The target was a HepT family RNase toxin from a type VII toxin-antitoxin system of Oscillatoriales.

Target sequence: MDSGLVEMRLQLLNKYLKTLQDFQSVSLNEFLDSFDNQLIVERLLYLILDISLGINRHILLTDYQGFPETNELCFLELGKNGIIASDLAYNLADWIRIRDILEYQHENIDLKVVYACISRALEEYPLYMRQVNNYLNSLEVNNG

Starting minibinder sequence: MLREVLDRFVRFLVREIVGIPSPDSPDSARIARRVVRQLLENPPWLEAVGRRYARFLERLARR

Nothing was measured in a lab: all structures and outcomes were computed predictions.

With the starting design as the baseline, R30E and R34D raised predicted affinity for the target. Neither arginine, both in binder helix 2, had held a steady contact. The new Glu30 formed a salt bridge with target Lys15, and Asp34 with target Arg43, so attraction probably replaced repulsion at this basic patch. The binder shifted, its Ser25 gaining a hydrogen bond to target Asp22 and its Arg8 losing a salt bridge with target Asp36. This variant became the running best.

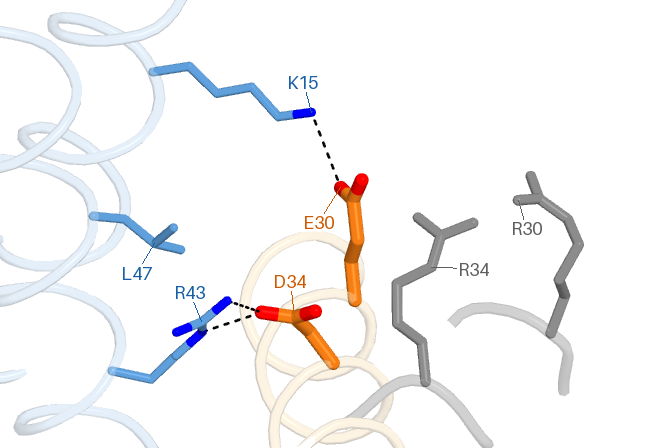
R30E and R34D near target Lys15, Arg43 and Leu47, with the old binder overlaid on the new pose, old side chains gray, new ones orange and target residues blue. Dashes in these pictures mark polar contacts in a single prediction; the discussion ignores those that don't recur across predictions.

For the binder carrying S25H and D27H, predicted association was strongly disfavored relative to the running best. The binder's loop residue Ser25 had hydrogen-bonded to target Asp22, and Asp27 in helix 2 had rested against target Thr19. Neither histidine found a steady partner, perhaps because the rings were too bulky. The binder moved and lost its salt bridge to target Lys15, and both changes were dropped.

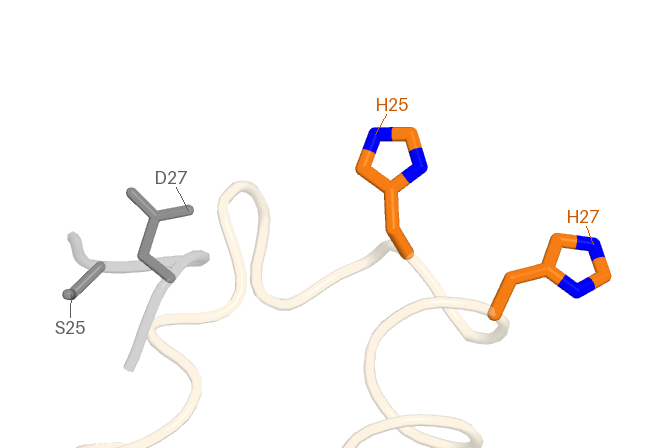
S25H and D27H, with the old binder overlaid on the new pose.

S25R with R55Y was predicted to hinder binding greatly. In the binder's loop, Arg25 gave up the hydrogen bond to target Asp22 and only grazed Met8 and Gln11. In helix 3, Tyr55 lost the arginine's salt bridge and backbone hydrogen bond to target Glu107. The pose also shifted, and this rejected pair could not show which change mattered more.

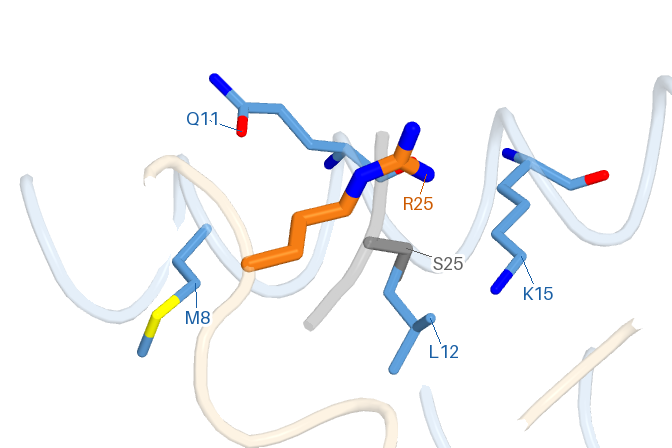
S25R near target Met8, Gln11, Leu12 and Lys15.

Against the running best, E30F and R52P sharply lowered predicted affinity. Binder Glu30 had paired with target Lys15. Arg52, in helix 3, had packed against target Phe35 and Ile109, formed a salt bridge with Glu42, and hydrogen-bonded to Gln38 and the His106 backbone. Neither replacement carried a charge, and proline may also have disturbed the helix. The variant could not be placed reliably on the target and was discarded.

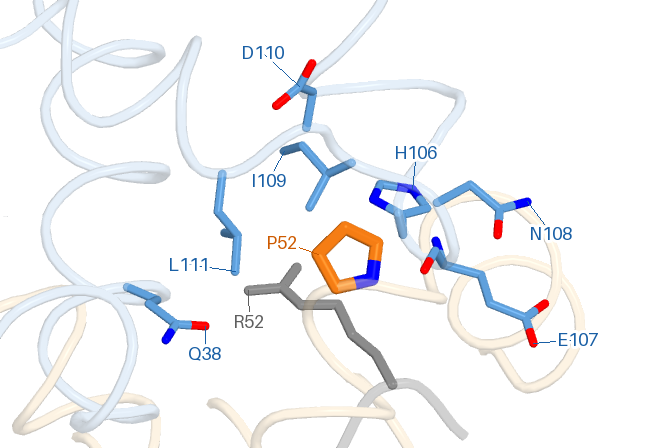
R52P overlaid on the earlier pose, near target Gln38, His106, Glu107 and Ile109.

With D34R and W45A, modelled association was heavily disfavored. Binder position 34 had paired with target Arg43 and now carried a like charge again, while alanine in helix 3 removed the ring that had packed against and hydrogen-bonded to target His106. Either could have contributed, but no dependable pose emerged. The running best stood.

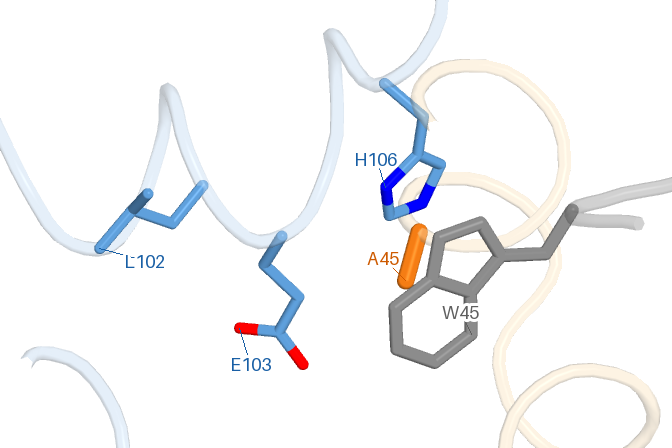
W45A overlaid on the earlier pose, near target Leu102, Glu103 and His106.

For this binder, V35M and Y53F hindered predicted binding and were not kept. Met35 in helix 2 still lay against target Leu39 and Arg43, and Phe53 in helix 3 still met target Phe35. Binder Arg52 lost its hydrogen bond to target Gln38, a possible indirect cost, but the contacts at the changed positions did not explain the decline.

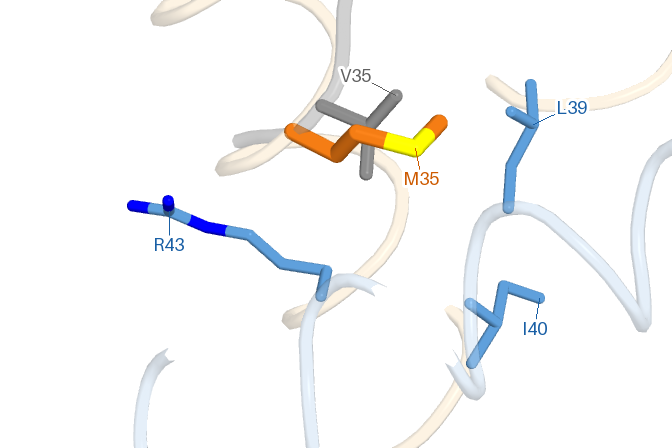
V35M beside target Leu39, Ile40 and Arg43.

Relative to the running best, D34Y and R52I greatly lowered computed affinity. The changes removed the binder charges that had paired with target Arg43 and Glu42, and isoleucine could not supply arginine's side-chain hydrogen bonds. Those losses were a plausible cause, though the new pose was too uncertain to inspect. Neither change was retained.

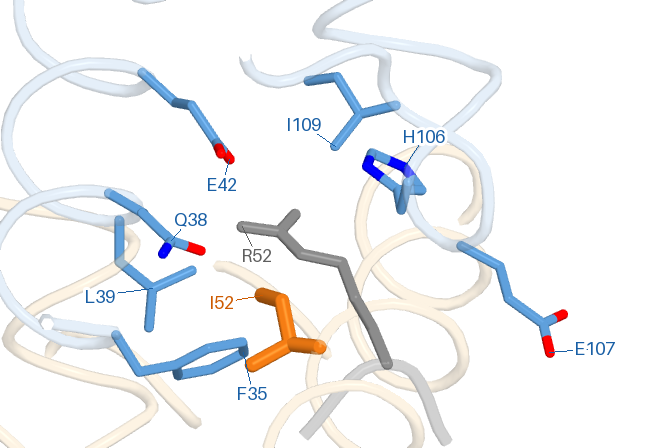
R52I overlaid on the earlier pose, near target Phe35, Gln38, Glu42 and Ile109.

For the binder carrying D34Y, R55E and R63I, predicted association was far less favorable. The original residues had formed salt bridges with target Arg43, Glu107 and Asp33, respectively, Arg63 doing so from the binder's C-terminus. Removing those pairings and putting an acid near target Glu107 probably spoiled the charge match. The variant had no reliable pose and was set aside.

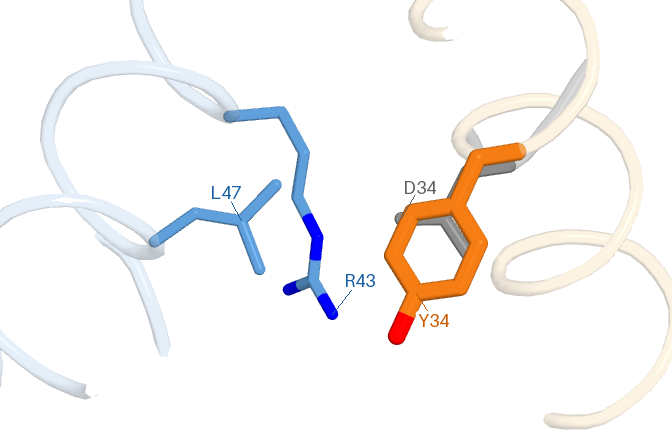
D34Y near target Arg43 and Leu47.

I31E with A48M was predicted to hinder binding severely. Ile31, in binder helix 2, had nestled among target Tyr16, Ile40, Arg43 and Leu44, whereas glutamate made no lasting contact, probably because this largely nonpolar patch suited a charge poorly. In helix 3, Met48 touched target His106 where alanine had touched Glu107. The binder shifted, and the pair was rejected.

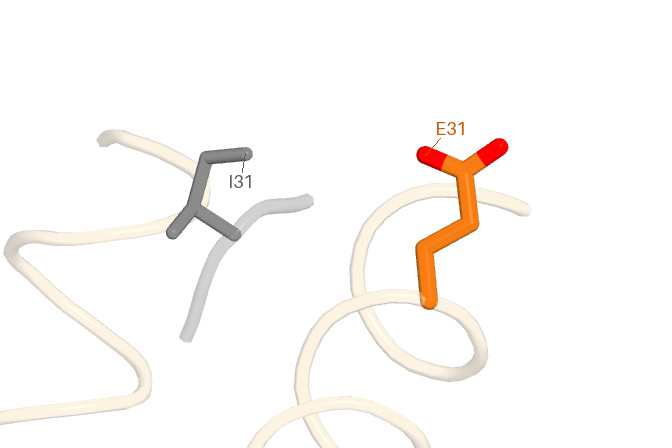
I31E, with the old binder overlaid on the new pose.

With the running best as the baseline, W45L and Y53W raised predicted affinity. In binder helix 3, Leu45 kept the packing against target His106 without tryptophan's hydrogen bond, and Trp53 took over tyrosine's contact with target Phe35. Binder Ala48 lost touch with target Glu107. The larger ring at position 53 may have covered its partner better, but no new contact explained the gain, and neither change was tested alone. Both were carried forward into a new running best.

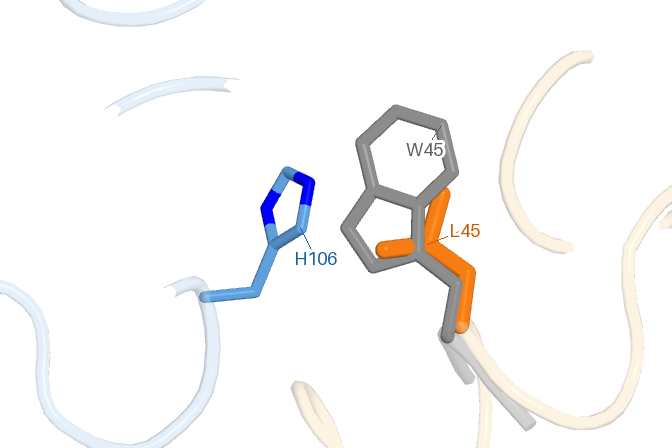
W45L beside target His106.

With R52N, R55M and R59L, association was expected to be strongly disfavored. These helix 3 arginines had reached target Glu42, Glu107 and the Leu32 backbone, among other partners. Neutral replacements probably left the helix poorly matched to this acidic surface. No trustworthy pose was found, and the arginines stayed.

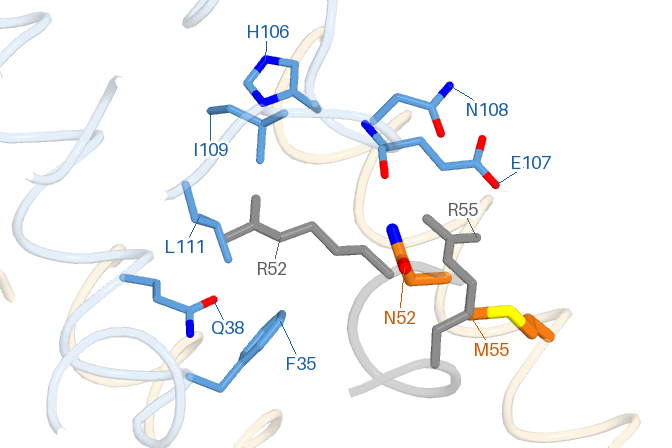
R52N and R55M overlaid on the earlier pose, near target Phe35, Gln38, His106 and Glu107.

For this binder, I17F and V35I greatly hindered modelled binding. Position 17 in helix 1 moved from target Asp36 to Ile40, while position 35 in helix 2 kept target Arg43 but lost Leu39. The pose shifted, separating binder Ile31 from target Ile40 and binder Asp27 from target Thr19. The added bulk may have crowded a close fit, and both changes were dropped.

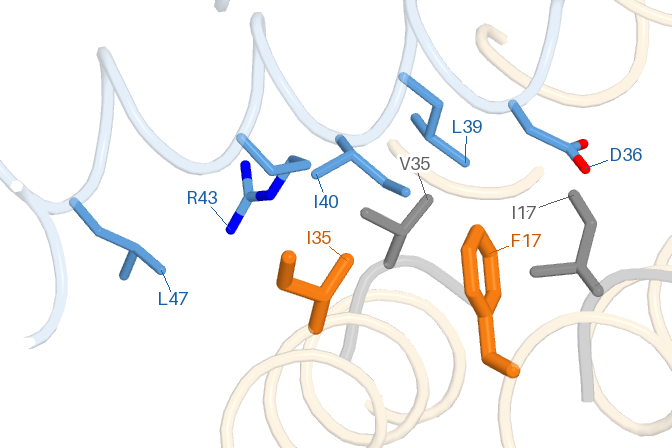
I17F and V35I near target Asp36, Leu39, Ile40 and Arg43.

Compared with the running best, D27A, S28F and I31K lowered predicted affinity steeply. In binder helix 2, Asp27 had leaned on target Thr19, Ser28 had skimmed Thr19, Phe23 and Ile40, and Ile31 had filled the nonpolar patch. Lysine may have suited that patch as poorly as glutamate, but the accompanying changes and an unresolved pose left the cause open. The variant was discarded.

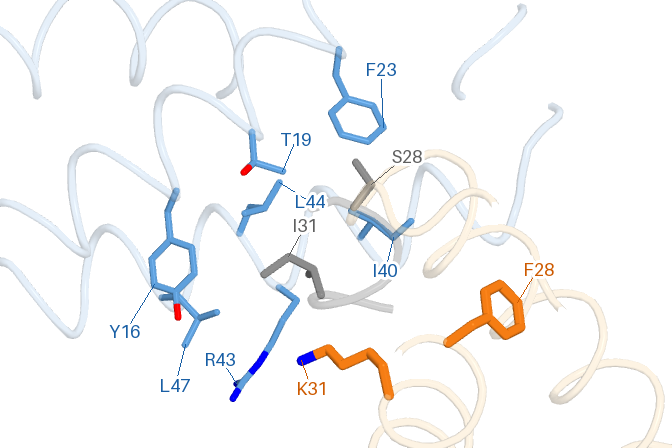
S28F and I31K overlaid on the earlier pose, near target Tyr16, Phe23, Ile40 and Leu44.

For the binder carrying I17V and R55I, predicted association was about on par with the running best. Val17 preserved helix 1's contact with target Asp36, while Ile55 lost the arginine's hold on target Glu107. Binder Arg55 therefore seemed dispensable, suggesting that earlier declines involving it owed more to the accompanying changes or the particular replacement. The running best was unchanged.

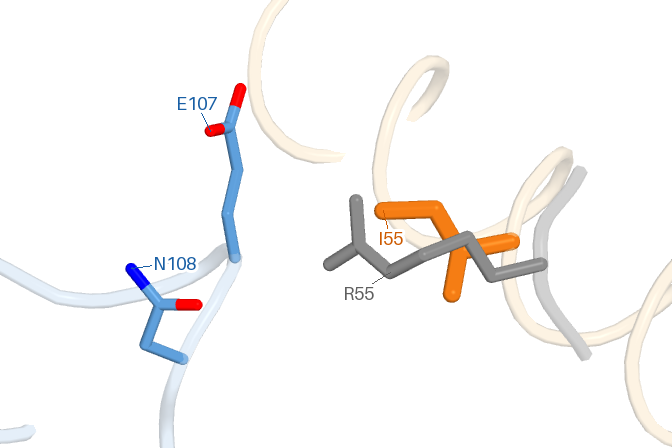
R55I near target Glu107 and Asn108.

R52D, W53Y and F56R together were predicted to hinder binding badly. All three original helix 3 residues had touched target Phe35, with binder Phe56 also covering target Asp33 and Ser34. Reversing the charge facing target Glu42 and reducing the aromatic packing were likely costs, although no pose was firm enough to confirm this. None of the changes was kept.

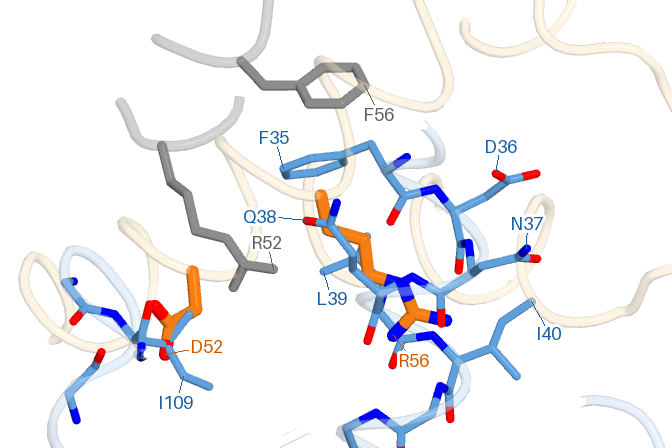
R52D and F56R overlaid on the earlier pose, near target Phe35, Gln38, Leu39 and Glu42.

Against the running best, E30D, R52F and L60Y greatly lowered computed affinity. Binder Asp30 kept its charge but had less reach toward target Lys15, Phe52 could not reproduce arginine's polar bonds, and Tyr60 replaced a helix 3 leucine that had only brushed target Asp33. Like every variant lacking Arg52, this one could not be placed with confidence, and it was rejected.

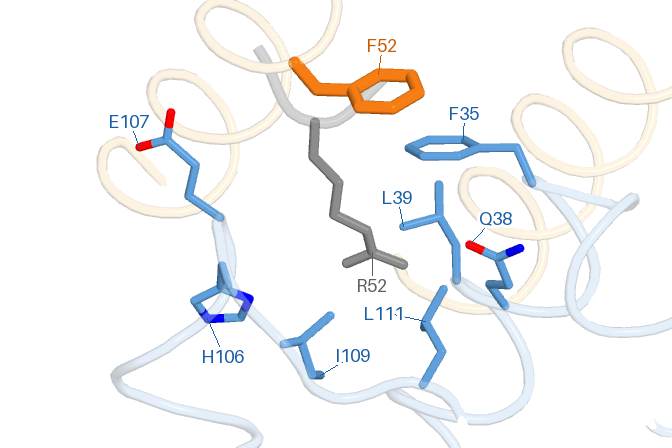
R52F overlaid on the earlier pose, near target Phe35, Gln38, His106 and Ile109.

For the binder carrying D7R, D24Y and S28Q, predicted association was favored over the running best. In the binder's loop, Tyr24 hydrogen-bonded to target Asp36 and packed against it and Ile40, where aspartate had made no steady contact. In helix 2, Gln28 reached further than serine, hydrogen-bonding to target Asp22 and resting on Phe23. Binder Arg55 also gained packing against target Glu107. Position 7 in helix 1 had no steady partner before or after, so the other changes seemed the likelier contributors, though none was isolated. All three were kept.

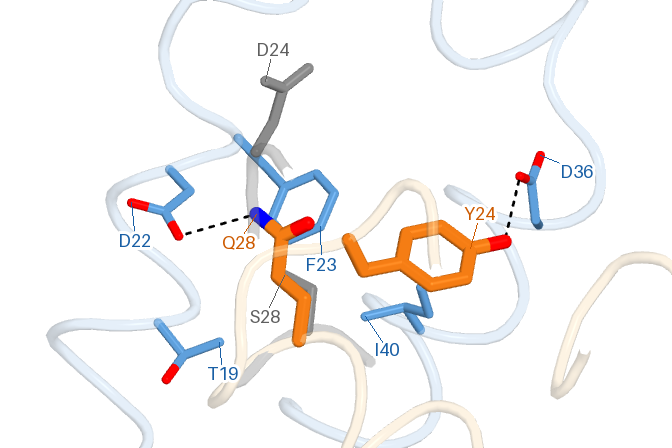
D24Y and S28Q near target Thr19, Asp22, Phe23, Asp36 and Ile40.

That variant was the best overall, with far better predicted binding than the start. It carried D7R, D24Y, S28Q, R30E, R34D, W45L and Y53W.

Final sequence: MLREVLRRFVRFLVREIVGIPSPYSPDQAEIARDVVRQLLENPPLLEAVGRRWARFLERLARR

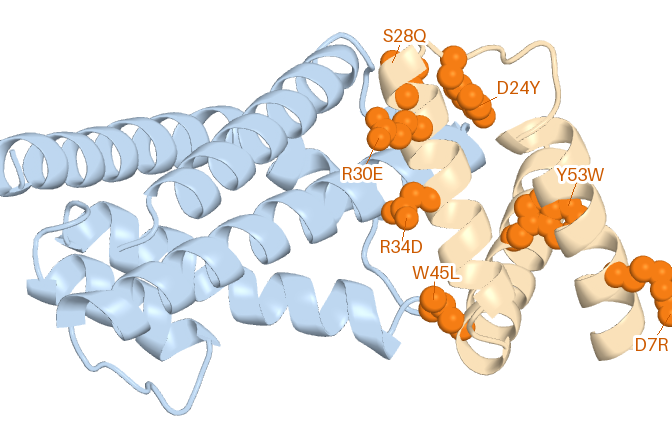
The whole final complex, with the target pale blue, the binder pale orange and side chains that differ from the start as orange spheres.

Because every variant combined changes, the preferences at single positions remained inferences. Along binder helix 2, the predictions favored acids at 30 and 34, facing target Lys15 and Arg43, together with a nonpolar Ile31 and a compact Val35 against the patch formed by target Tyr16, Leu39, Ile40 and Leu44. Nearby, they favored side chains able both to pack and to hydrogen-bond, as binder Tyr24 and Gln28 did around target Asp36 and Asp22.

Along helix 3, they favored Arg52 reaching target Glu42, Gln38 and the His106 backbone, aromatic residues at 53 and 56 around target Phe35, and a nonpolar side chain such as leucine at 45 against target His106. The binder's Arg55 appeared replaceable, and position 17 tolerated valine. The predictions disfavored variants that replaced Arg52, put a charge at 31, removed the acid at 30 or 34, or enlarged the side chain at 17, 25 or 35.